# Designing a minibinder against CdiI

Our target is the ribonuclease toxin immunity protein CdiI, from an unclassified Chamaesiphon.

Target sequence: MLSPNLFEGIQYDSDPFWVVKEFLNTLSGHYFYWGLNHVTNGQGCGTEHAGCVFPTDGKDEDEEIHDGVYCYYFDDSVVISEEDFRSILKVACERYIFIYPNCVDKKHIQAIIDKMK

Starting binder: QEQRVYVRMDRLRDQPIVHGEYADNGPEEEGDNVFVMTESQYDQLMDELNALGRPTYDQALAIIQRILAEN

Co-folded model of the target and the binder:
Amino acid sequence: MLSPNLFEGIQYDSDPFWVVKEFLNTLSGHYFYWGLNHVTNGQGCGTEHAGCVFPTDGKDEDEEIHDGVYCYYFDDSVVISEEDFRSILKVACERYIFIYPNCVDKKHIQAIIDKMK
Amino acid sequence: QEQRVYVRMDRLRDQPIVHGEYADNGPEEEGDNVFVMTESQYDQLMDELNALGRPTYDQALAIIQRILAEN
């Protein structure tokens, strides 16, 4: 019924990037490939309560430009380097394929994983 | 023959959120925002949406309708 989380056992007191993991958990299931296509092109995305903003997203707007990827989850937020974001994203992709080994987007997601080496 | 893909398109404000599933997995919902297409049509849809970057919901719908009308 509910989609499994991509990240389990998050250590909220000691993990500086728990917000990123919770954001990616909101993409589990129906939103994952949609979100993946945005973030792999350096484009932020978001649902009602969670999302991310890349530095390039703010170039044409009155938006604050962060020194990295700005991620939010409800009232919490963090700025993370693009390198660290990609590392966490790779884990999310690997977990998604593990949970859904026959998903329609499997080949595309695997190609993205392979490029992250 | 290619497997059928059930495509669900949700609206989040003006954004299309597109999700595909194989017919063998069974679509969970029915509605005006669910479309059936081949794997080739699905790949074309996703390529066109990605080429637009941030398509609006109406742009995505128009692309889906055109792809389905072509075959």

Every structure and outcome here is computed, and no binding has been measured.

## 1. P16->G, I17->Q, E21->D and Y22->I

After P16->G, I17->Q, E21->D and Y22->I, predicted affinity drops sharply, and the starting design remains the running best. All four replacements fall in the binder's second strand. Originally, the P16 backbone hydrogen-bonds to the target's W34, I17 rests against its Y31 and W34, and Y22 covers its V104, while E21 makes little contact. The variant has no reliable placement on the target. Losing nonpolar surface at 17 and 22 is a plausible cause, but we cannot single out one replacement.

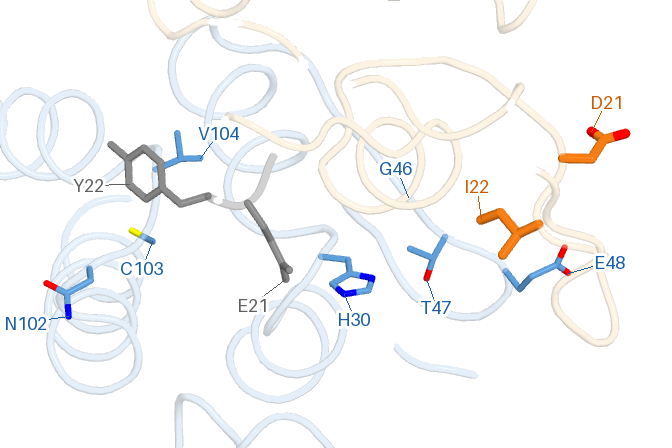
Y22->I and E21->D, overlaid on the earlier pose near the target's H30 and V104, with old side chains gray, new ones orange and target residues blue. These views use one predicted model apiece and draw its polar contacts as dashes; only those that persist from model to model count as bonds in the text.

## 2. R8->L, G20->Y, N50->V and R54->L

Now, when it comes to R8->L, G20->Y, N50->V and R54->L, modelled binding gets far worse, and we keep the starting design. The binder's R8 and G20 have little or no contact to lose. But N50, in its first helix, lies against the target's N37, and the loop residue R54 forms a salt bridge with the target's D57 and a hydrogen bond to its G44 backbone. Leucine can do neither. No convincing complex emerges, so that explanation remains an inference.

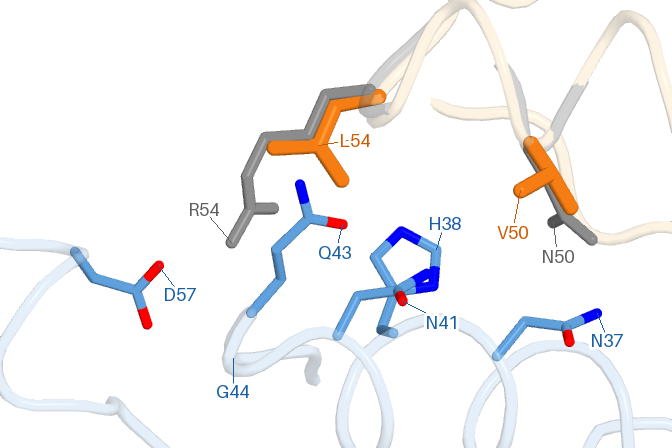
R54->L and N50->V, overlaid on the earlier pose near the target's N37, G44 and D57.

## 3. H19->Y

For H19->Y, the predicted outlook is positive, and this variant becomes the running best. In the binder's second strand, histidine meets only the target's H30. Tyrosine keeps that contact and reaches the target's Y31, probably because its larger ring spans both neighbors. Elsewhere, the binder's D10 and D43 gain hydrogen bonds to the target's Y31 and H108, respectively, and the binder's Y22 meets the target's C103.

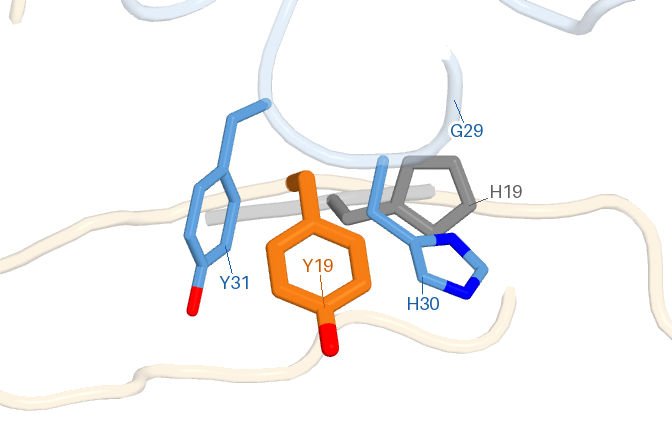
H19->Y beside the target's H30 and Y31.

## 4. P16->W, N50->S and G53->L

Taken as a set, P16->W, N50->S and G53->L appear to disfavor binding in the prediction, so we leave them behind. The binder's backbone loses its hydrogen bonds to the target's W34, from position 16, and H38, from loop position 53. The shorter S50 only grazes the target's N37 and gives up the bond to its N41. The binder's R13 picks up the target's E48, but R54 loses its polar links and Y19 leaves the target's Y31. The damage extends beyond the replaced residues.

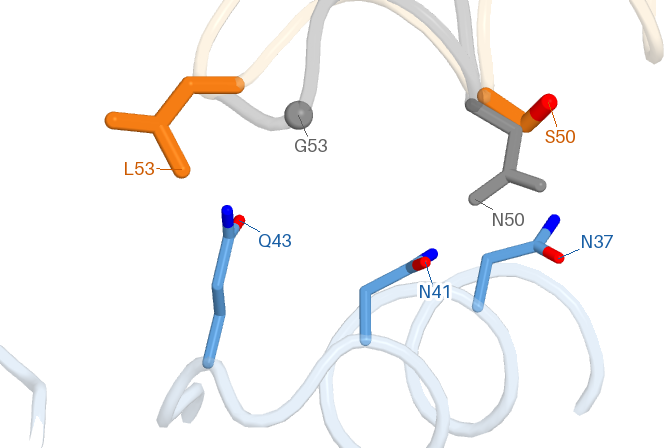
G53->L and N50->S near the target's N37, N41 and Q43.

## 5. Y42->Q

With Y42->Q, predicted binding comes out far weaker than for the running best, and the tyrosine stays. From the binder's first helix, Y42 lies against the target's V104 and D105 and hydrogen-bonds to D105. With glutamine, the model cannot settle on a pose. Glutamine can form hydrogen bonds too, so this site probably needs the reach and broad face of the aromatic ring.

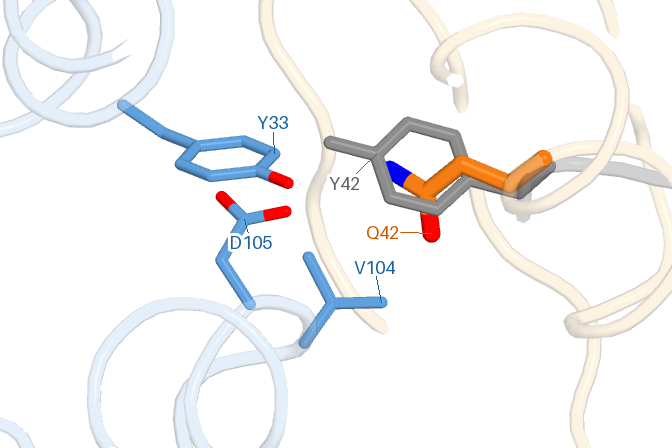
Y42->Q, overlaid on the earlier pose near the target's Y33, V104 and D105.

## 6. L12->N

Predicted affinity after L12->N is about unchanged, so the running best keeps its leucine. In the binder's first strand, L12 rests on the target's T47, whereas asparagine hydrogen-bonds to the target's G46 backbone. The binder's Q15 also gains a bond to the target's H38. Nonpolar contact seems to be traded for polar contact of similar value.

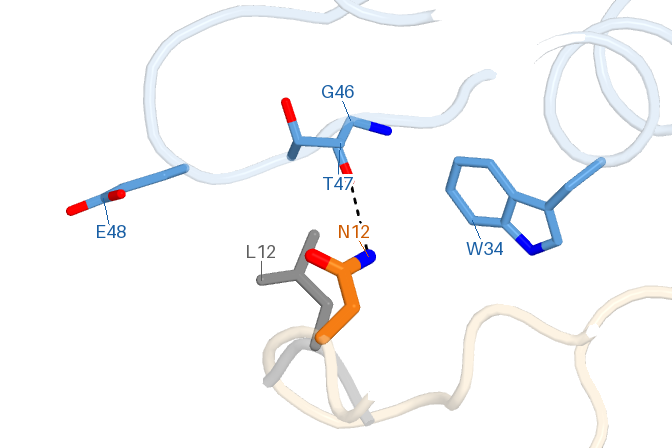
L12->N near the target's G46 and T47.

## 7. R13->N

When it comes to R13->N, computed binding stays roughly where it is, and we do not carry it forward. In this binder loop, arginine only brushes the target's E48, and asparagine only brushes its T47. The binder's Y22 loses contact with the target's C103 at little apparent cost. A nearby opposite charge does not necessarily make a useful salt bridge.

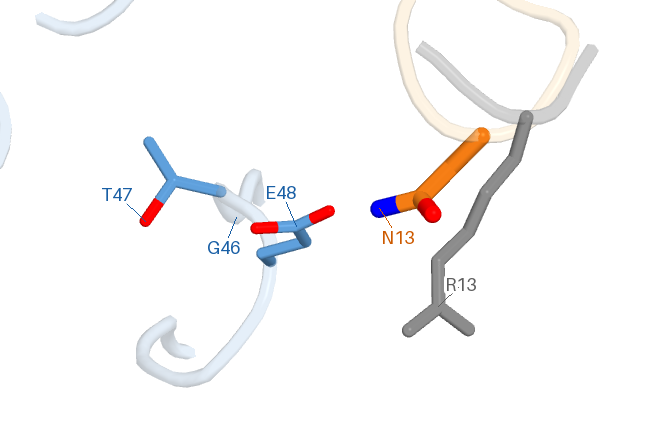
R13->N near the target's T47 and E48.

## 8. L12->N, Q15->E and G20->A

For L12->N, Q15->E and G20->A, the predicted outlook is favorable, and all three enter the running best. The binder's N12 again bonds to the target's G46 backbone. In the second strand, Q15 only skims the target's W34, but E15 lies against it and hydrogen-bonds to both W34 and the target's H38. A carboxylate is well suited to accepting bonds from their ring NH groups. The binder's A20 adds a methyl against the target's V104.

Some contacts go, including the binder's bonds from N50 to the target's N41 and from G53 to its H38. Since L12->N alone is neutral, the gain presumably needs at least one of the other replacements.

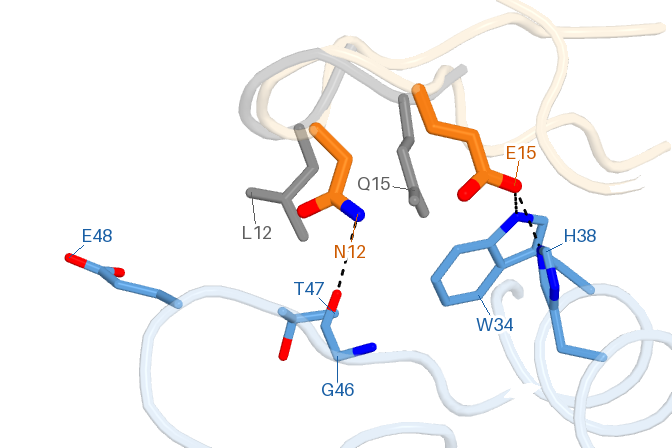
L12->N and Q15->E near the target's W34, H38 and G46.

## 9. R8->Y, R13->G, G26->A and T38->L

Taken together, R8->Y, R13->G, G26->A and T38->L appear to favor binding in the model, giving us a new running best. These binder positions sit in the first strand, two loops and the third strand, and none touches the target consistently before or after. The binder's P16 even loses its backbone bond to the target's W34. The contacts do not explain this gain.

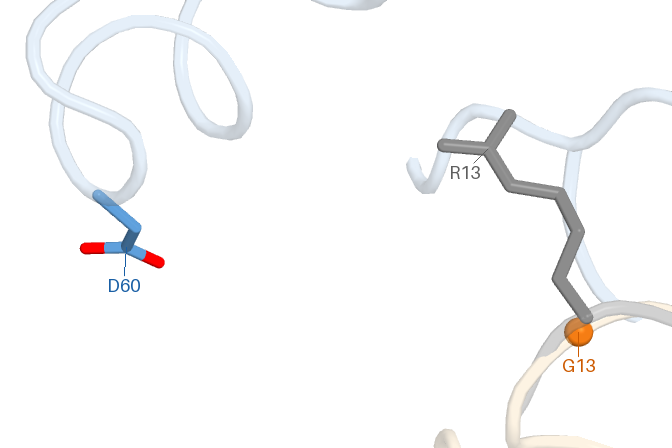
R13->G, with the target's D60.

## 10. N12->L

With N12->L, modelled binding comes out much weaker than for the running best, so asparagine stays. The restored leucine gives up the bond to the target's G46 backbone and leans on its W34, rather than on T47 as before. The binder's A20 sits closer against the target's V104, but both D10 and Y19 lose their packing against the target's Y31.

Remember that these two residues are interchangeable in variant 6. The preference evidently depends on the surrounding sequence, perhaps on having E15 beside the target's W34.

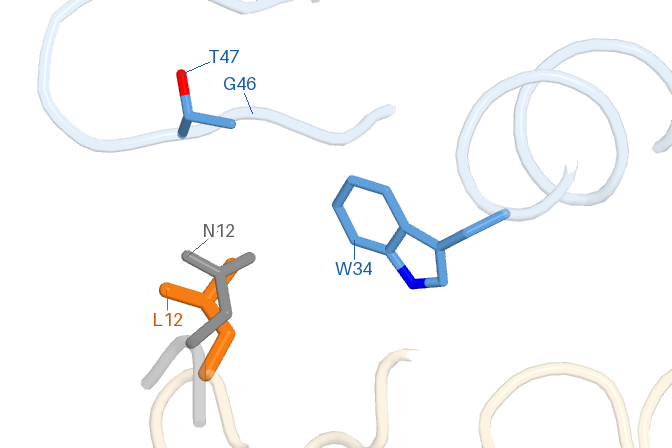
N12->L near the target's W34, G46 and T47.

## 11. E15->L, Y22->F and M46->G

Expected affinity after E15->L, Y22->F and M46->G is greatly reduced, and we keep none of them. In the binder, L15 cannot reproduce glutamate's hydrogen bonds to the target's W34 and H38, and F22 removes a hydroxyl from the ring covering the target's V104. M46->G deletes a side chain that rests on the target's Y33 and may also loosen the binder's helix. With no dependable pose, we cannot apportion the loss.

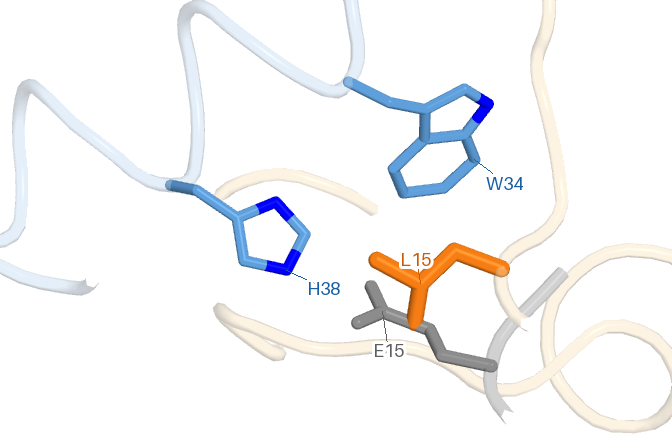
E15->L beside the target's W34 and H38.

## 12. E21->Q, E39->R, D43->G and N50->D

As for E21->Q, E39->R, D43->G and N50->D, predicted binding gets much worse, and the running best stands. The binder's E21 by now hydrogen-bonds to the target's H30, which Q21 hardly reaches. Along the binder's helix, G43 loses the bond to the target's H108, and D50 loses the bond to its N37. Position 39 remains peripheral either way. Shedding these polar links together probably accounts for the decline.

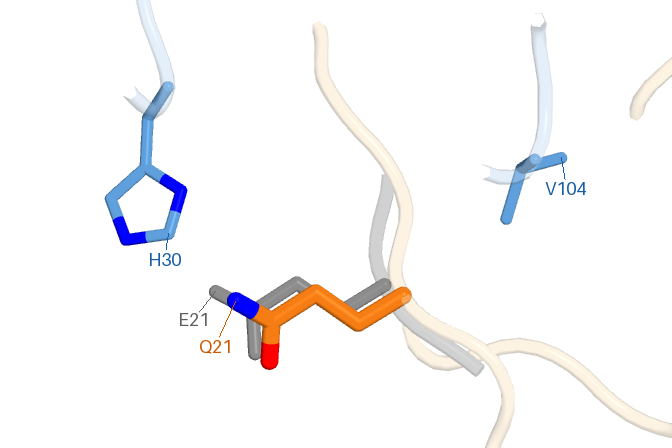
E21->Q near the target's H30 and V104.

## 13. A20->M

For A20->M, the computed outlook is strongly negative, so we retain alanine. In the running best, this second-strand residue makes only marginal contact with the target's V104. Methionine presses against both V104 and the target's C103. Yet the binder's D10 and E15 lose their packing on the target's Y31 and W34, respectively. The extra bulk may lever the binder out of position, so more local contact need not mean a better design.

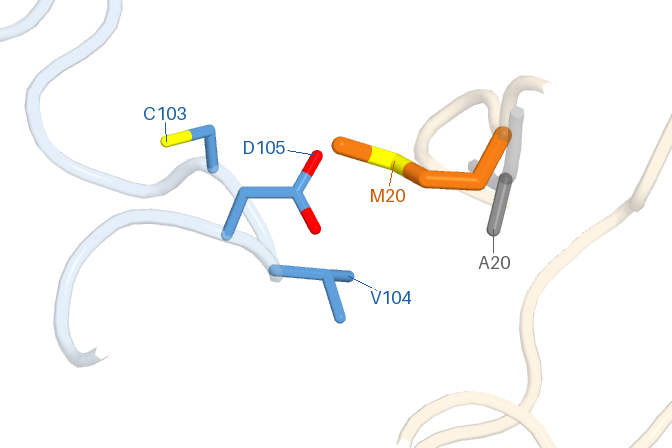
A20->M beside the target's C103 and V104.

## 14. V5->M

Taken on its own, V5->M is predicted to disfavor binding, and valine stays. From the binder's first strand, either side chain rests on the target's V104. With methionine, however, the binder's E21 leaves the target's H30, and D43 loses its bond to the target's H108. Again, a longer side chain near V104 seems to disturb the fit elsewhere.

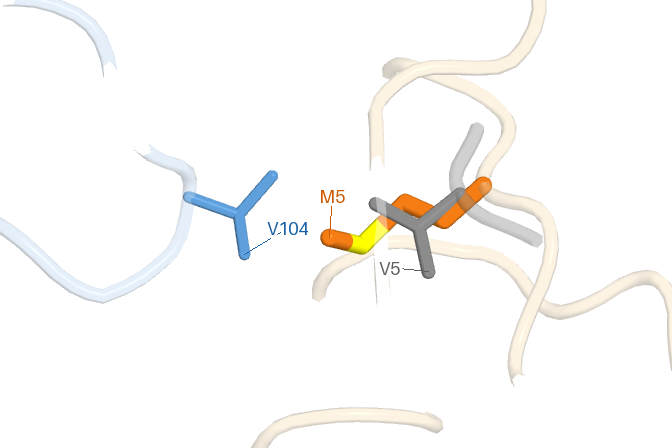
V5->M beside the target's V104.

## 15. D43->Q

With D43->Q, predicted binding comes out about equal to the running best, which keeps its aspartate. Glutamine preserves the hydrogen bond from the binder's helix to the target's H108 and also lies against that ring. The binder's A20 settles onto the target's V104, without an overall gain. This suggests that a neutral hydrogen-bonding partner serves as well as an acid here.

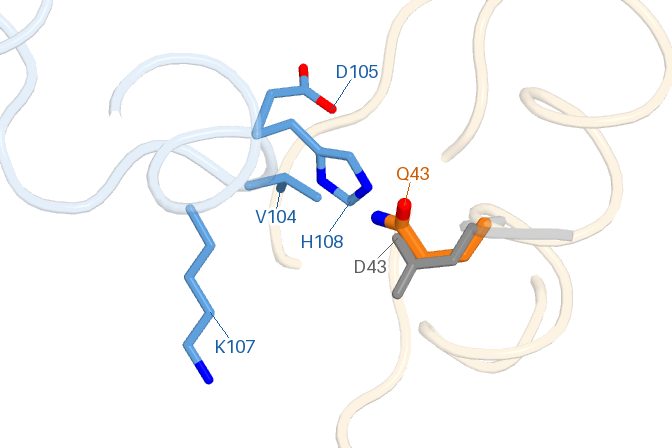
D43->Q near the target's D105, K107 and H108.

## 16. P16->A, Y19->F, G31->S and V34->I

Predicted affinity after P16->A, Y19->F, G31->S and V34->I is reduced, so these are not carried forward. Binder positions 31 and 34 have no lasting target contact, and position 16 only grazes the target's W34 either way. F19 keeps the target's H30 but loses its Y31, and the binder's E21 leaves H30, despite small contact gains elsewhere. Tyrosine's hydroxyl may supply useful reach at 19, though this variant does not isolate it.

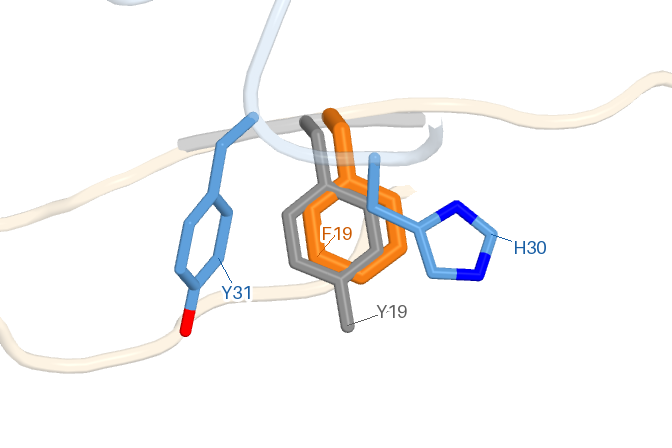
Y19->F beside the target's H30 and Y31.

## What this target wants

The overall best is variant 9, carrying R8->Y, L12->N, R13->G, Q15->E, H19->Y, G20->A, G26->A and T38->L. It is predicted to bind far better than the starting design, with a confidently modelled interface.

Final binder: QEQRVYVYMDRNGDEPIVYAEYADNAPEEEGDNVFVMLESQYDQLMDELNALGRPTYDQALAIIQRILAEN

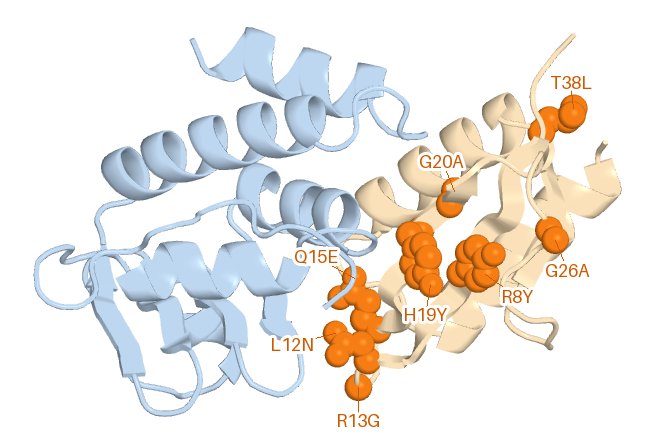
The final complex, with the target pale blue, the binder pale orange and side chains that differ from the start as orange spheres.

Around the target's H30, Y31 and W34, the predictions favor the binder's aromatic Y19 and nonpolar I17, flanked by the hydrogen-bonding acids D10, E15 and E21. In this setting they also favor the binder's N12, which bonds to the target's G46 backbone.

Around the target's V104 and D105, they favor tyrosine at binder position 42, with Y22 alongside and compact side chains at 5 and 20. Binder position 43 accepts aspartate or glutamine as a partner for the target's H108.

The binder's M46 on the target's Y33, N50 on its N37, and R54 at its G44 and D57 complete the interface. The single replacements give the firmest evidence, at 5, 12, 19, 20, 42 and 43, while the other preferences rest on grouped changes or modelled contacts.

Above all, the predictions favor designs that avoid replacing Y42 with glutamine, crowding the target's V104 with long side chains, or stripping away the polar links around the nonpolar contacts.